Biochemist: The target is a bacterial uracil-DNA glycosylase-like domain-containing protein: MPAASLTSLVAQVRQCQLCQHALPHGVNPVIQIDPLARILIAGQAPGLAVHKSGIPFDDKSGDRLRDWLGIDKDTLYDPKQIAILPMGFCYPGKGKNGDLAPMKMCAQTWRQPLLNHLTDVKLTLLIGKYAQDYHLPNRQQTLTETVKDWRNLPSGIIALPHPSPRNNIWLAKNPWFAEDLLPVIKSTVQNILHA

The starting design is a 116-residue nanobody: QVQLQESGGGLVQAGGSLRLSCAASGNTISGYGVGWYRQAPGKEREFVAGIVGDEINYADSVKGRFTISRDNAKNTVYLQMNSLKPEDTAVYYCAAMSLTTGSDYWGQGTQVTVSS

A model of the two together, with the target as the first chain:
């Protein structure tokens, strides 16, 4: 029963109330995980739409992410292929300039125990600064520099900007992302999923 | 750092009312998400009510009976508990989490006992 302890851990995550008094929209932990997953998406946190639906990346950011990876919804939502673990599992609320940062307590409590069950992962996608800060703790580069330096990141790690429509200006300013990196990402993802 | 002191617990008959207070010291409560939790004997601690900025949330089991409010001038959060039931018997805890740092602080708890 290799998944029995992960099943118990996921049940504990789904019942978590640790941050409830600081979450203006209450708790709704949104994760996808199975020990057979071969790709890990390390996202930031659910937005309001995802908080309401409970479905990770069920928004325009998810549309763009699937396009970047060259996958459809059936593939993205197959937990035996793709794990989705945002840095914070619950929607943190809205600040003055967009959504608030993920709750730090969430990763401190749950992330390493969950990651210990992902022994088959071949590619980890670090979406945005918070995932990059956690998974690349000695990083001195900006987000843009980290994404551009993809050849020099540890084996099996690729850093991405957030796929939000709010990043359209960044994408326009960084055409090398679509021209040079996205083909590598698509090829890598296809090779892993068909291996 | 913030320190929290609950008060207002006690023994009350079913159908009665109590008002719990959570007085904060050491920092202003306005920068915190503040909530009430309760733990009955042999049960896990559960969320009761919370206030974050202008947003208020209640557990389903207390909606319509309990009201949370905040008085920033007194640096105090209240839980008005009406139509009390024996099932509401628990130790009630006040908790405050800094909205900027995520540091989490808890009071010592106050006993509420509802007799039938």

How does it sit?

Structural biologist: With each chain numbered sequentially, not by an antibody scheme, the binder's V34, Y37 and D104 hydrogen-bond to the target's helical H21, while A95 and M97 pack against it. CDR2 lies over target A22 and P24. Every structure and outcome here is a computer prediction of the interface, not a measurement.

Biochemist: In CDR3, G102 grazes target M105. Quick sanity check on G102->W: gain, loss, or wash?

Structural biologist: A predicted wash. Tryptophan meets target L100 and M103 and hydrogen-bonds to the A101 backbone, but binder N57 and M97 lose their links to target P24 and M105, respectively. Those changes may cancel, and the start remains the working design.

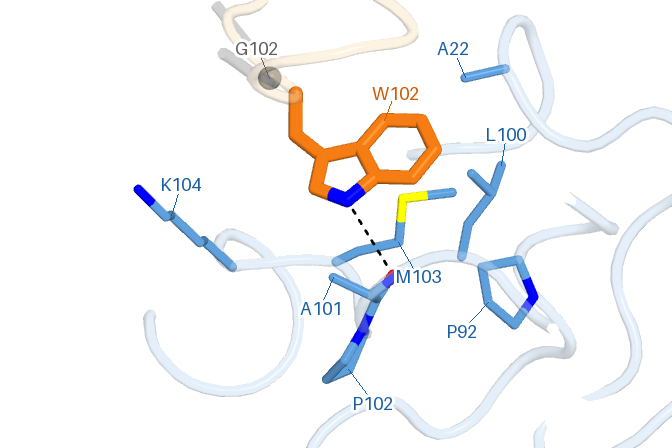
G102->W near target L100, A101 and M103, with the old side chain gray, the new one orange and target residues blue. Each close-up shows one of several predicted models, with close polar atoms joined by dashes; the discussion ignores those that don't recur across predictions.

Biochemist: CDR1's G33 brushes target H21 and A22, and CDR2's V52 rests on A22 and P24. Would G33->L with V52->F be a gain or a loss?

Structural biologist: A large predicted loss, with no reliable pose. The added bulk may crowd the interface, but neither substitution can be singled out.

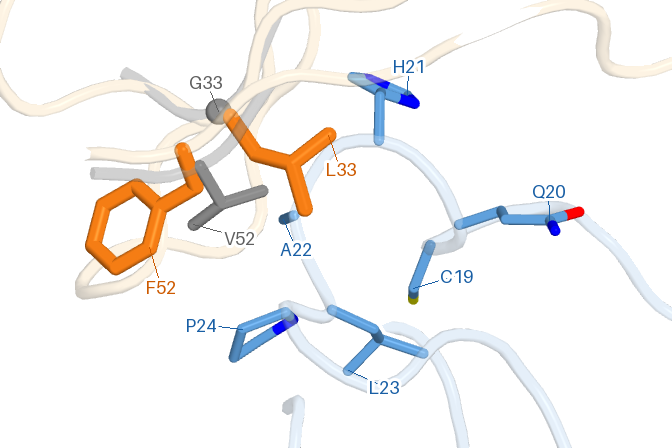
G33->L and V52->F laid onto the earlier pose, near target H21, A22 and P24.

Biochemist: CDR3's M97 lies against target C19, H21, A22 and M105. Does M97->K improve binding, or is it a liability?

Structural biologist: It greatly improves predicted binding and enters the working design. Lysine runs along target Q17, L18 and Q20, hydrogen-bonding to Q20, so a long chain with a polar tip seems to suit this edge. The pose shifts too: binder F47 gains target A22 and P24, and binder V52 gains target C19, while binder V34 and Y37 lose hydrogen bonds to the target backbone.

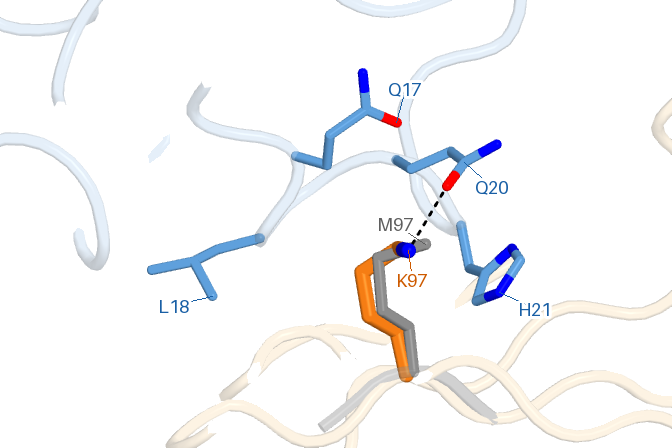
M97->K near target Q17, L18 and Q20, with the old binder laid onto the new pose.

Biochemist: V52 now touches target C19, A22 and M103. If we introduce V52->Y, should we expect improvement?

Structural biologist: No, expect a steep decline. Tyrosine keeps those partners and adds packing and backbone hydrogen bonds with target L18 and H21. The contacts don't explain the drop.

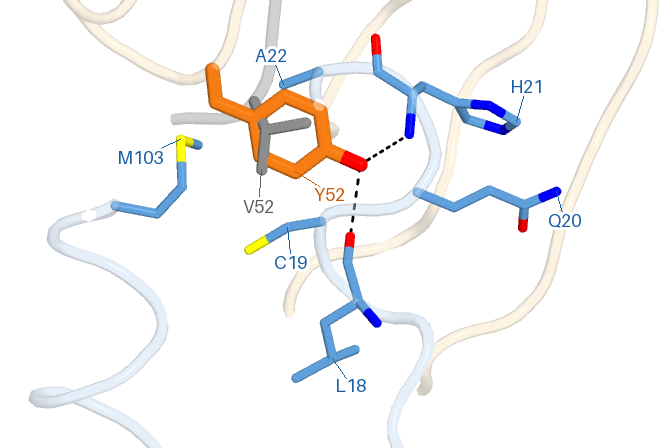
V52->Y beside target L18, C19, H21, A22 and M103.

Biochemist: From that same valine, a quick check on V52->L: gain, loss, or wash?

Structural biologist: A predicted gain, and it carries forward. Leucine keeps valine's partners and reaches target M105, probably filling this hydrophobic patch better. Binder F47 gains target L23, and binder E55 hydrogen-bonds to the target's K104 backbone, though binder N57 loses its bond to target P92.

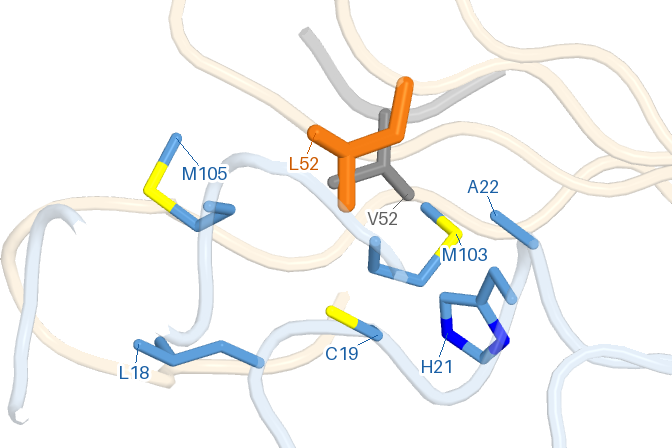
V52->L among target C19, A22, M103 and M105.

Biochemist: CDR2's N57 touches target A22 and P24, hydrogen-bonding to the A22 backbone. Would N57->I be a gain or a loss?

Structural biologist: A large computed loss. Isoleucine contacts target A22, P24 and L100, but the hydrogen bond goes, and binder L52 slips off target A22. The exposed backbone here may need a polar partner.

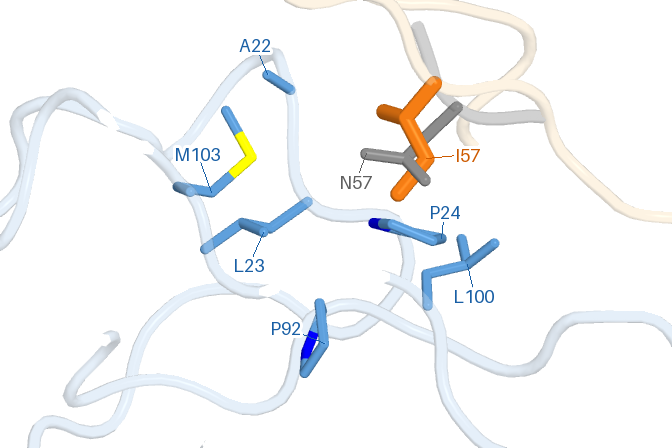
N57->I near target A22, P24 and L100.

Biochemist: CDR1's S30 has no consistent target contact. Does S30->R help, or is it a liability?

Structural biologist: Neither; it's predicted to be neutral. Arginine finds no lasting partner either, so serine stays.

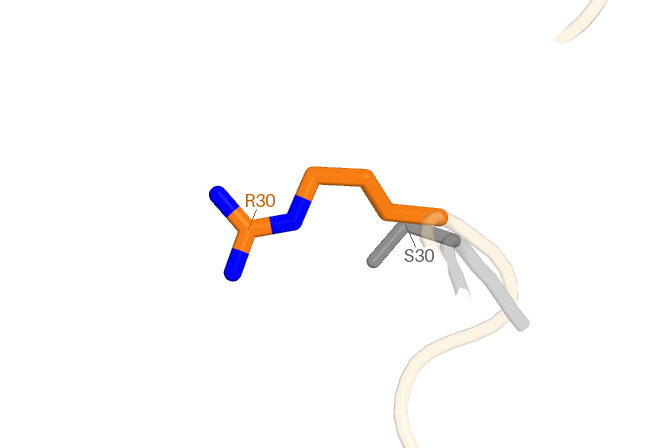
S30->R, with no target residue near enough to draw.

Biochemist: CDR1's G31 also lacks a steady partner, while N57 still holds target A22 and P24. With G31->L and N57->R together, should we expect improvement?

Structural biologist: Yes, improvement is expected, and both join the working design. Arginine lies against target A22, P24 and L100 and hydrogen-bonds to the loop backbone at P92 and A101. Binder K97 also picks up target H21. L31 makes no steady contact, so arginine's reach is the likelier explanation, though the pair doesn't isolate it.

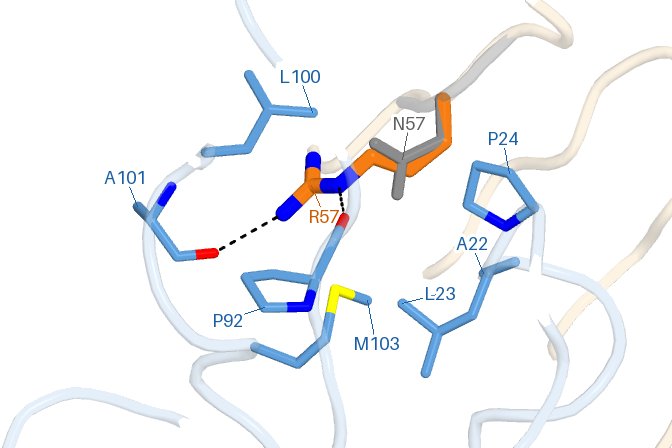
N57->R among target A22, P24, P92, L100 and A101.

Biochemist: R57 bridges those target segments, and CDR3's D104 hydrogen-bonds to target H21. Sanity check on R57->L with D104->E: gain, loss, or wash?

Structural biologist: A heavy predicted loss, and the binder can't be placed with confidence. Leucine's side chain cannot hydrogen-bond, and glutamate may be too long for target H21; either or both could be responsible.

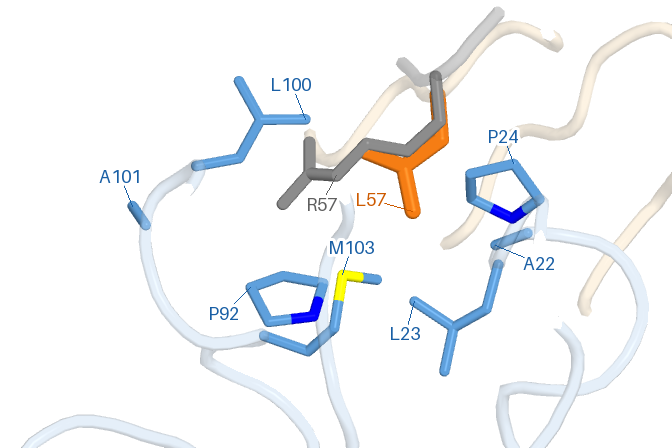
R57->L near target P24, P92, L100 and A101.

Biochemist: K97 touches target Q17, L18, Q20 and H21, with its hydrogen bond to Q20. Would K97->F be a gain or a loss for binding?

Structural biologist: A large modelled loss. Phenylalanine retains only target Q17 and L18. Binder E55 also loses its bond to target K104, and binder L99 leaves target M105. A rigid, nonpolar ring seems a poor substitute for a flexible hydrogen-bond donor.

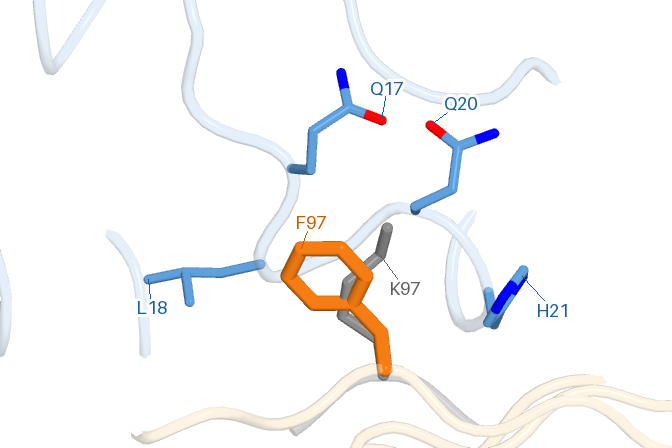
K97->F beside target Q17, L18, Q20 and H21.

Biochemist: CDR1's G35 only skims target H21. Does G35->A improve binding, or is it a liability?

Structural biologist: It's a serious predicted liability. Alanine presses on target H21, binder W106 loses contact with that histidine, and binder E55 stops packing against target K104. Even a methyl group may disturb how the histidine sits.

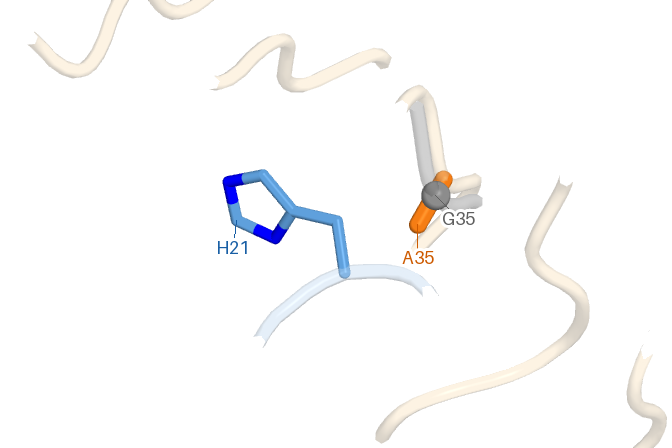
G35->A next to target H21.

Biochemist: K97 holds the stretch around target Q20, and G102 now grazes target L18. If we introduce K97->R and G102->S, should the binder improve?

Structural biologist: No, expect no meaningful change, so neither is kept. Arginine contacts target Q17 and L18 and hydrogen-bonds to the Q17 backbone, perhaps offsetting the lost Q20 bond. Serine only brushes target Q17 and L18.

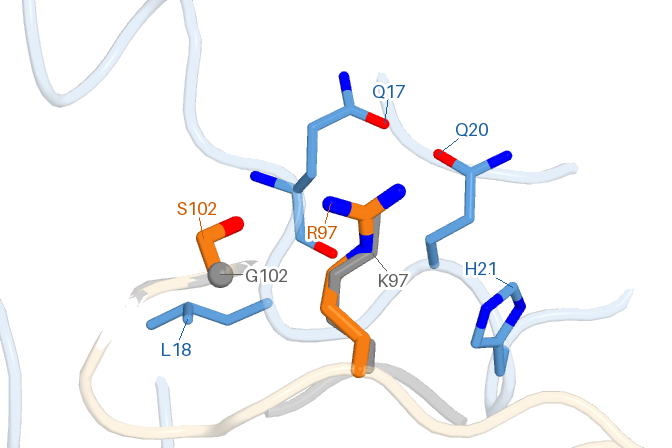
K97->R and G102->S near target Q17, L18 and Q20.

Biochemist: L52 nestles against target C19, A22, M103 and M105, with G102 still skimming target L18. L52->Y plus G102->S: gain, loss, or wash?

Structural biologist: A large predicted loss. Tyrosine keeps only the target methionines, and serine scarcely meets target L18. Tyrosine is the likelier cause, since it also fares badly here as a lone substitution.

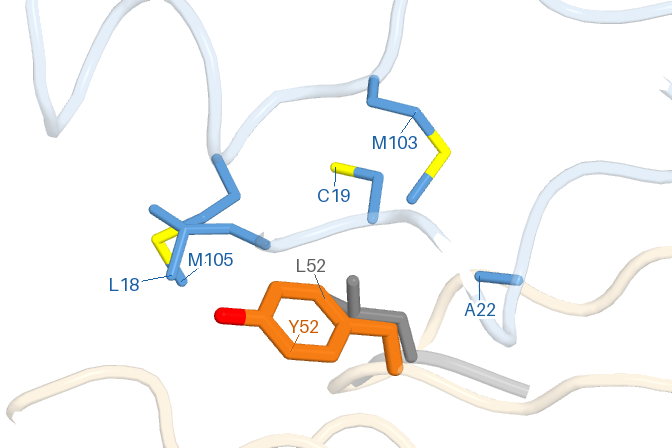
L52->Y near target C19, A22, M103 and M105.

Biochemist: Back to G35 and its glancing contact with target H21. Would G35->S be a gain or a loss?

Structural biologist: A large computed loss, leaving no dependable pose. Together with the alanine variant, that suggests there is no room for a side chain.

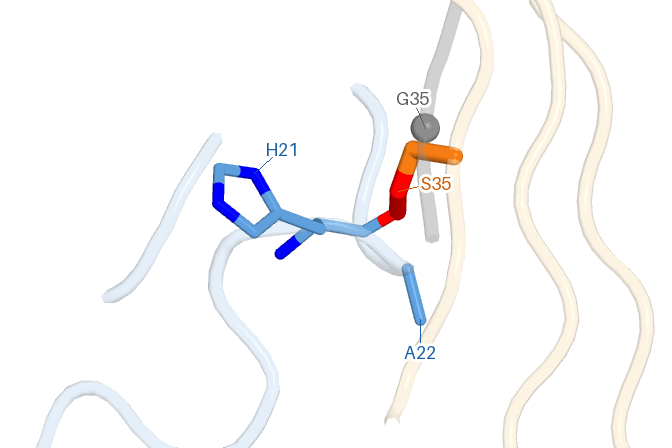
G35->S near target H21 and A22.

Biochemist: S30 still lacks a regular target partner. In the present working design, is S30->R an improvement or a liability?

Structural biologist: Neither; the prediction is neutral again, presumably because arginine still doesn't engage the target. Serine stays.

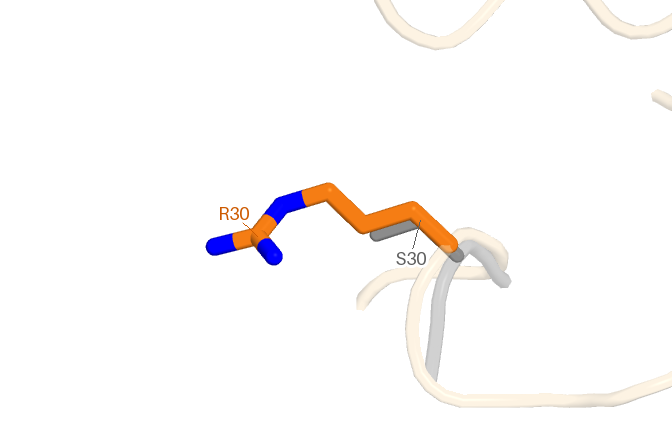
S30->R, with no target residue within drawing range.

Biochemist: R57 hydrogen-bonds to target P92 and A101, and K97 to target Q20. Should we expect improvement from R57->N with K97->I?

Structural biologist: No, expect a sharp decline. Asparagine bonds to the target's A22 backbone and touches P24, but misses P92 and A101. Isoleucine meets target Q17 and H21 without the Q20 bond, and binder L99 moves from target M105 to L18. Lost polar contacts at either position could contribute.

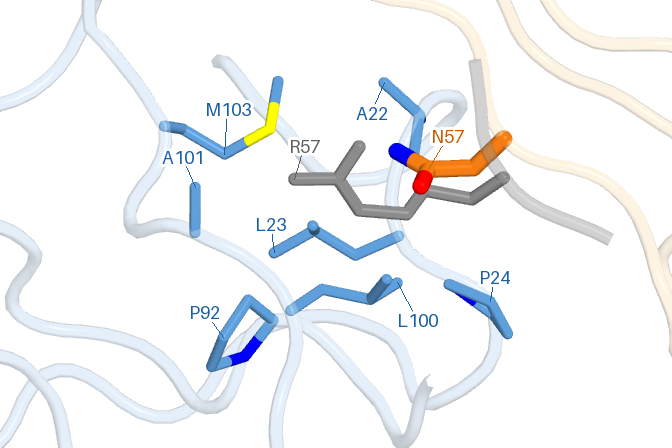
R57->N near target A22, P24, P92 and A101.

Biochemist: Starting again from lysine bonded to target Q20, a quick check on K97->R alone: gain, loss, or wash?

Structural biologist: A modelled wash, so lysine stays. Arginine lies along target Q17 and L18, hydrogen-bonding to Q20 and the Q17 backbone. Either long, basic side chain appears to serve.

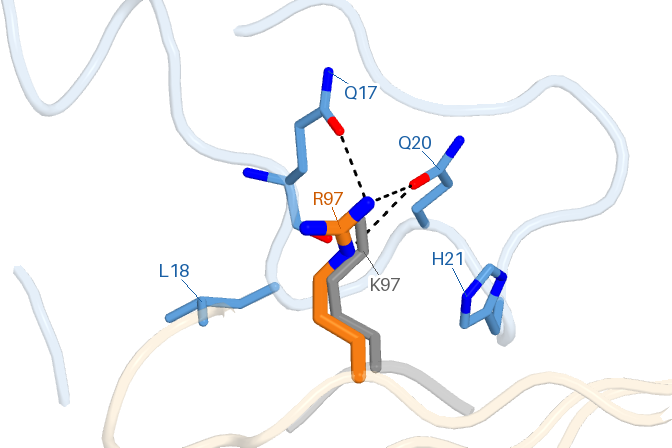
K97->R beside target Q17, L18 and Q20.

Biochemist: CDR2's Y58 makes only marginal contact with target P24. Would Y58->M be a gain or a loss?

Structural biologist: Neither one, by prediction. Methionine is just as peripheral to target P24, which probably explains the indifference, and it isn't adopted.

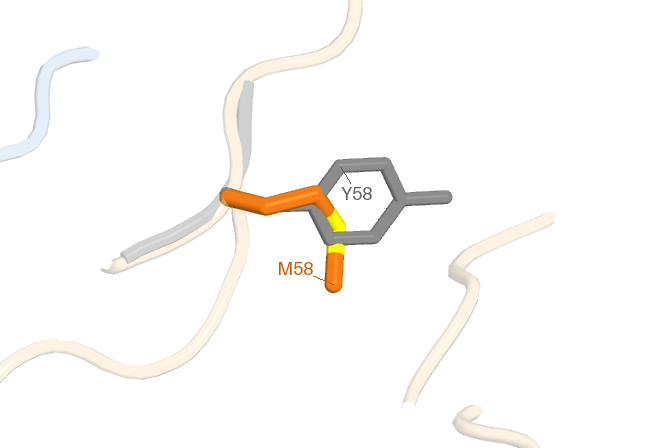
Y58->M, with no target residue close enough to show.

Biochemist: Which design comes out best overall?

Structural biologist: The one carrying G31->L, V52->L, N57->R and M97->K. It has a confidently modelled interface and is predicted to bind far better than the start: QVQLQESGGGLVQAGGSLRLSCAASGNTISLYGVGWYRQAPGKEREFVAGILGDEIRYADSVKGRFTISRDNAKNTVYLQMNSLKPEDTAVYYCAAKSLTTGSDYWGQGTQVTVSS

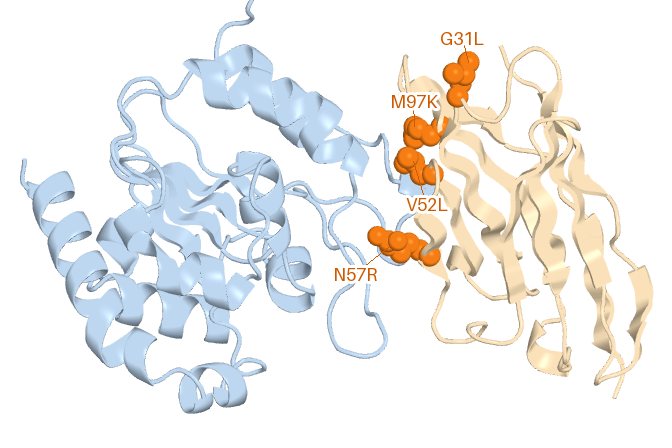
The whole final complex, with the target pale blue, the binder pale orange and side chains that differ from the start as orange spheres.

Biochemist: So what does this target want from a binder?

Structural biologist: The predictions favor enclosing target H21 with binder Y37, A95, D104 and W106, with hydrogen bonds from Y37 and D104 and glycine kept at 35. Alongside, binder F47 covers target A22 to P24, and leucine at binder 52 suits the hydrophobic patch of target C19, A22, M103 and M105.

They also favor long hydrogen-bond donors on the flanks: lysine or arginine at binder 97 for target Q17 and Q20, and probably arginine at binder 57 for the target backbone at P92 and A101.

On the binder, they argue against even small side chains at 35, tyrosine at 52, and the nonpolar replacements tried at 57 and 97. The substitutions at 30, 58 and 102 make little predicted difference, and extra contacts alone are no assurance of a better design.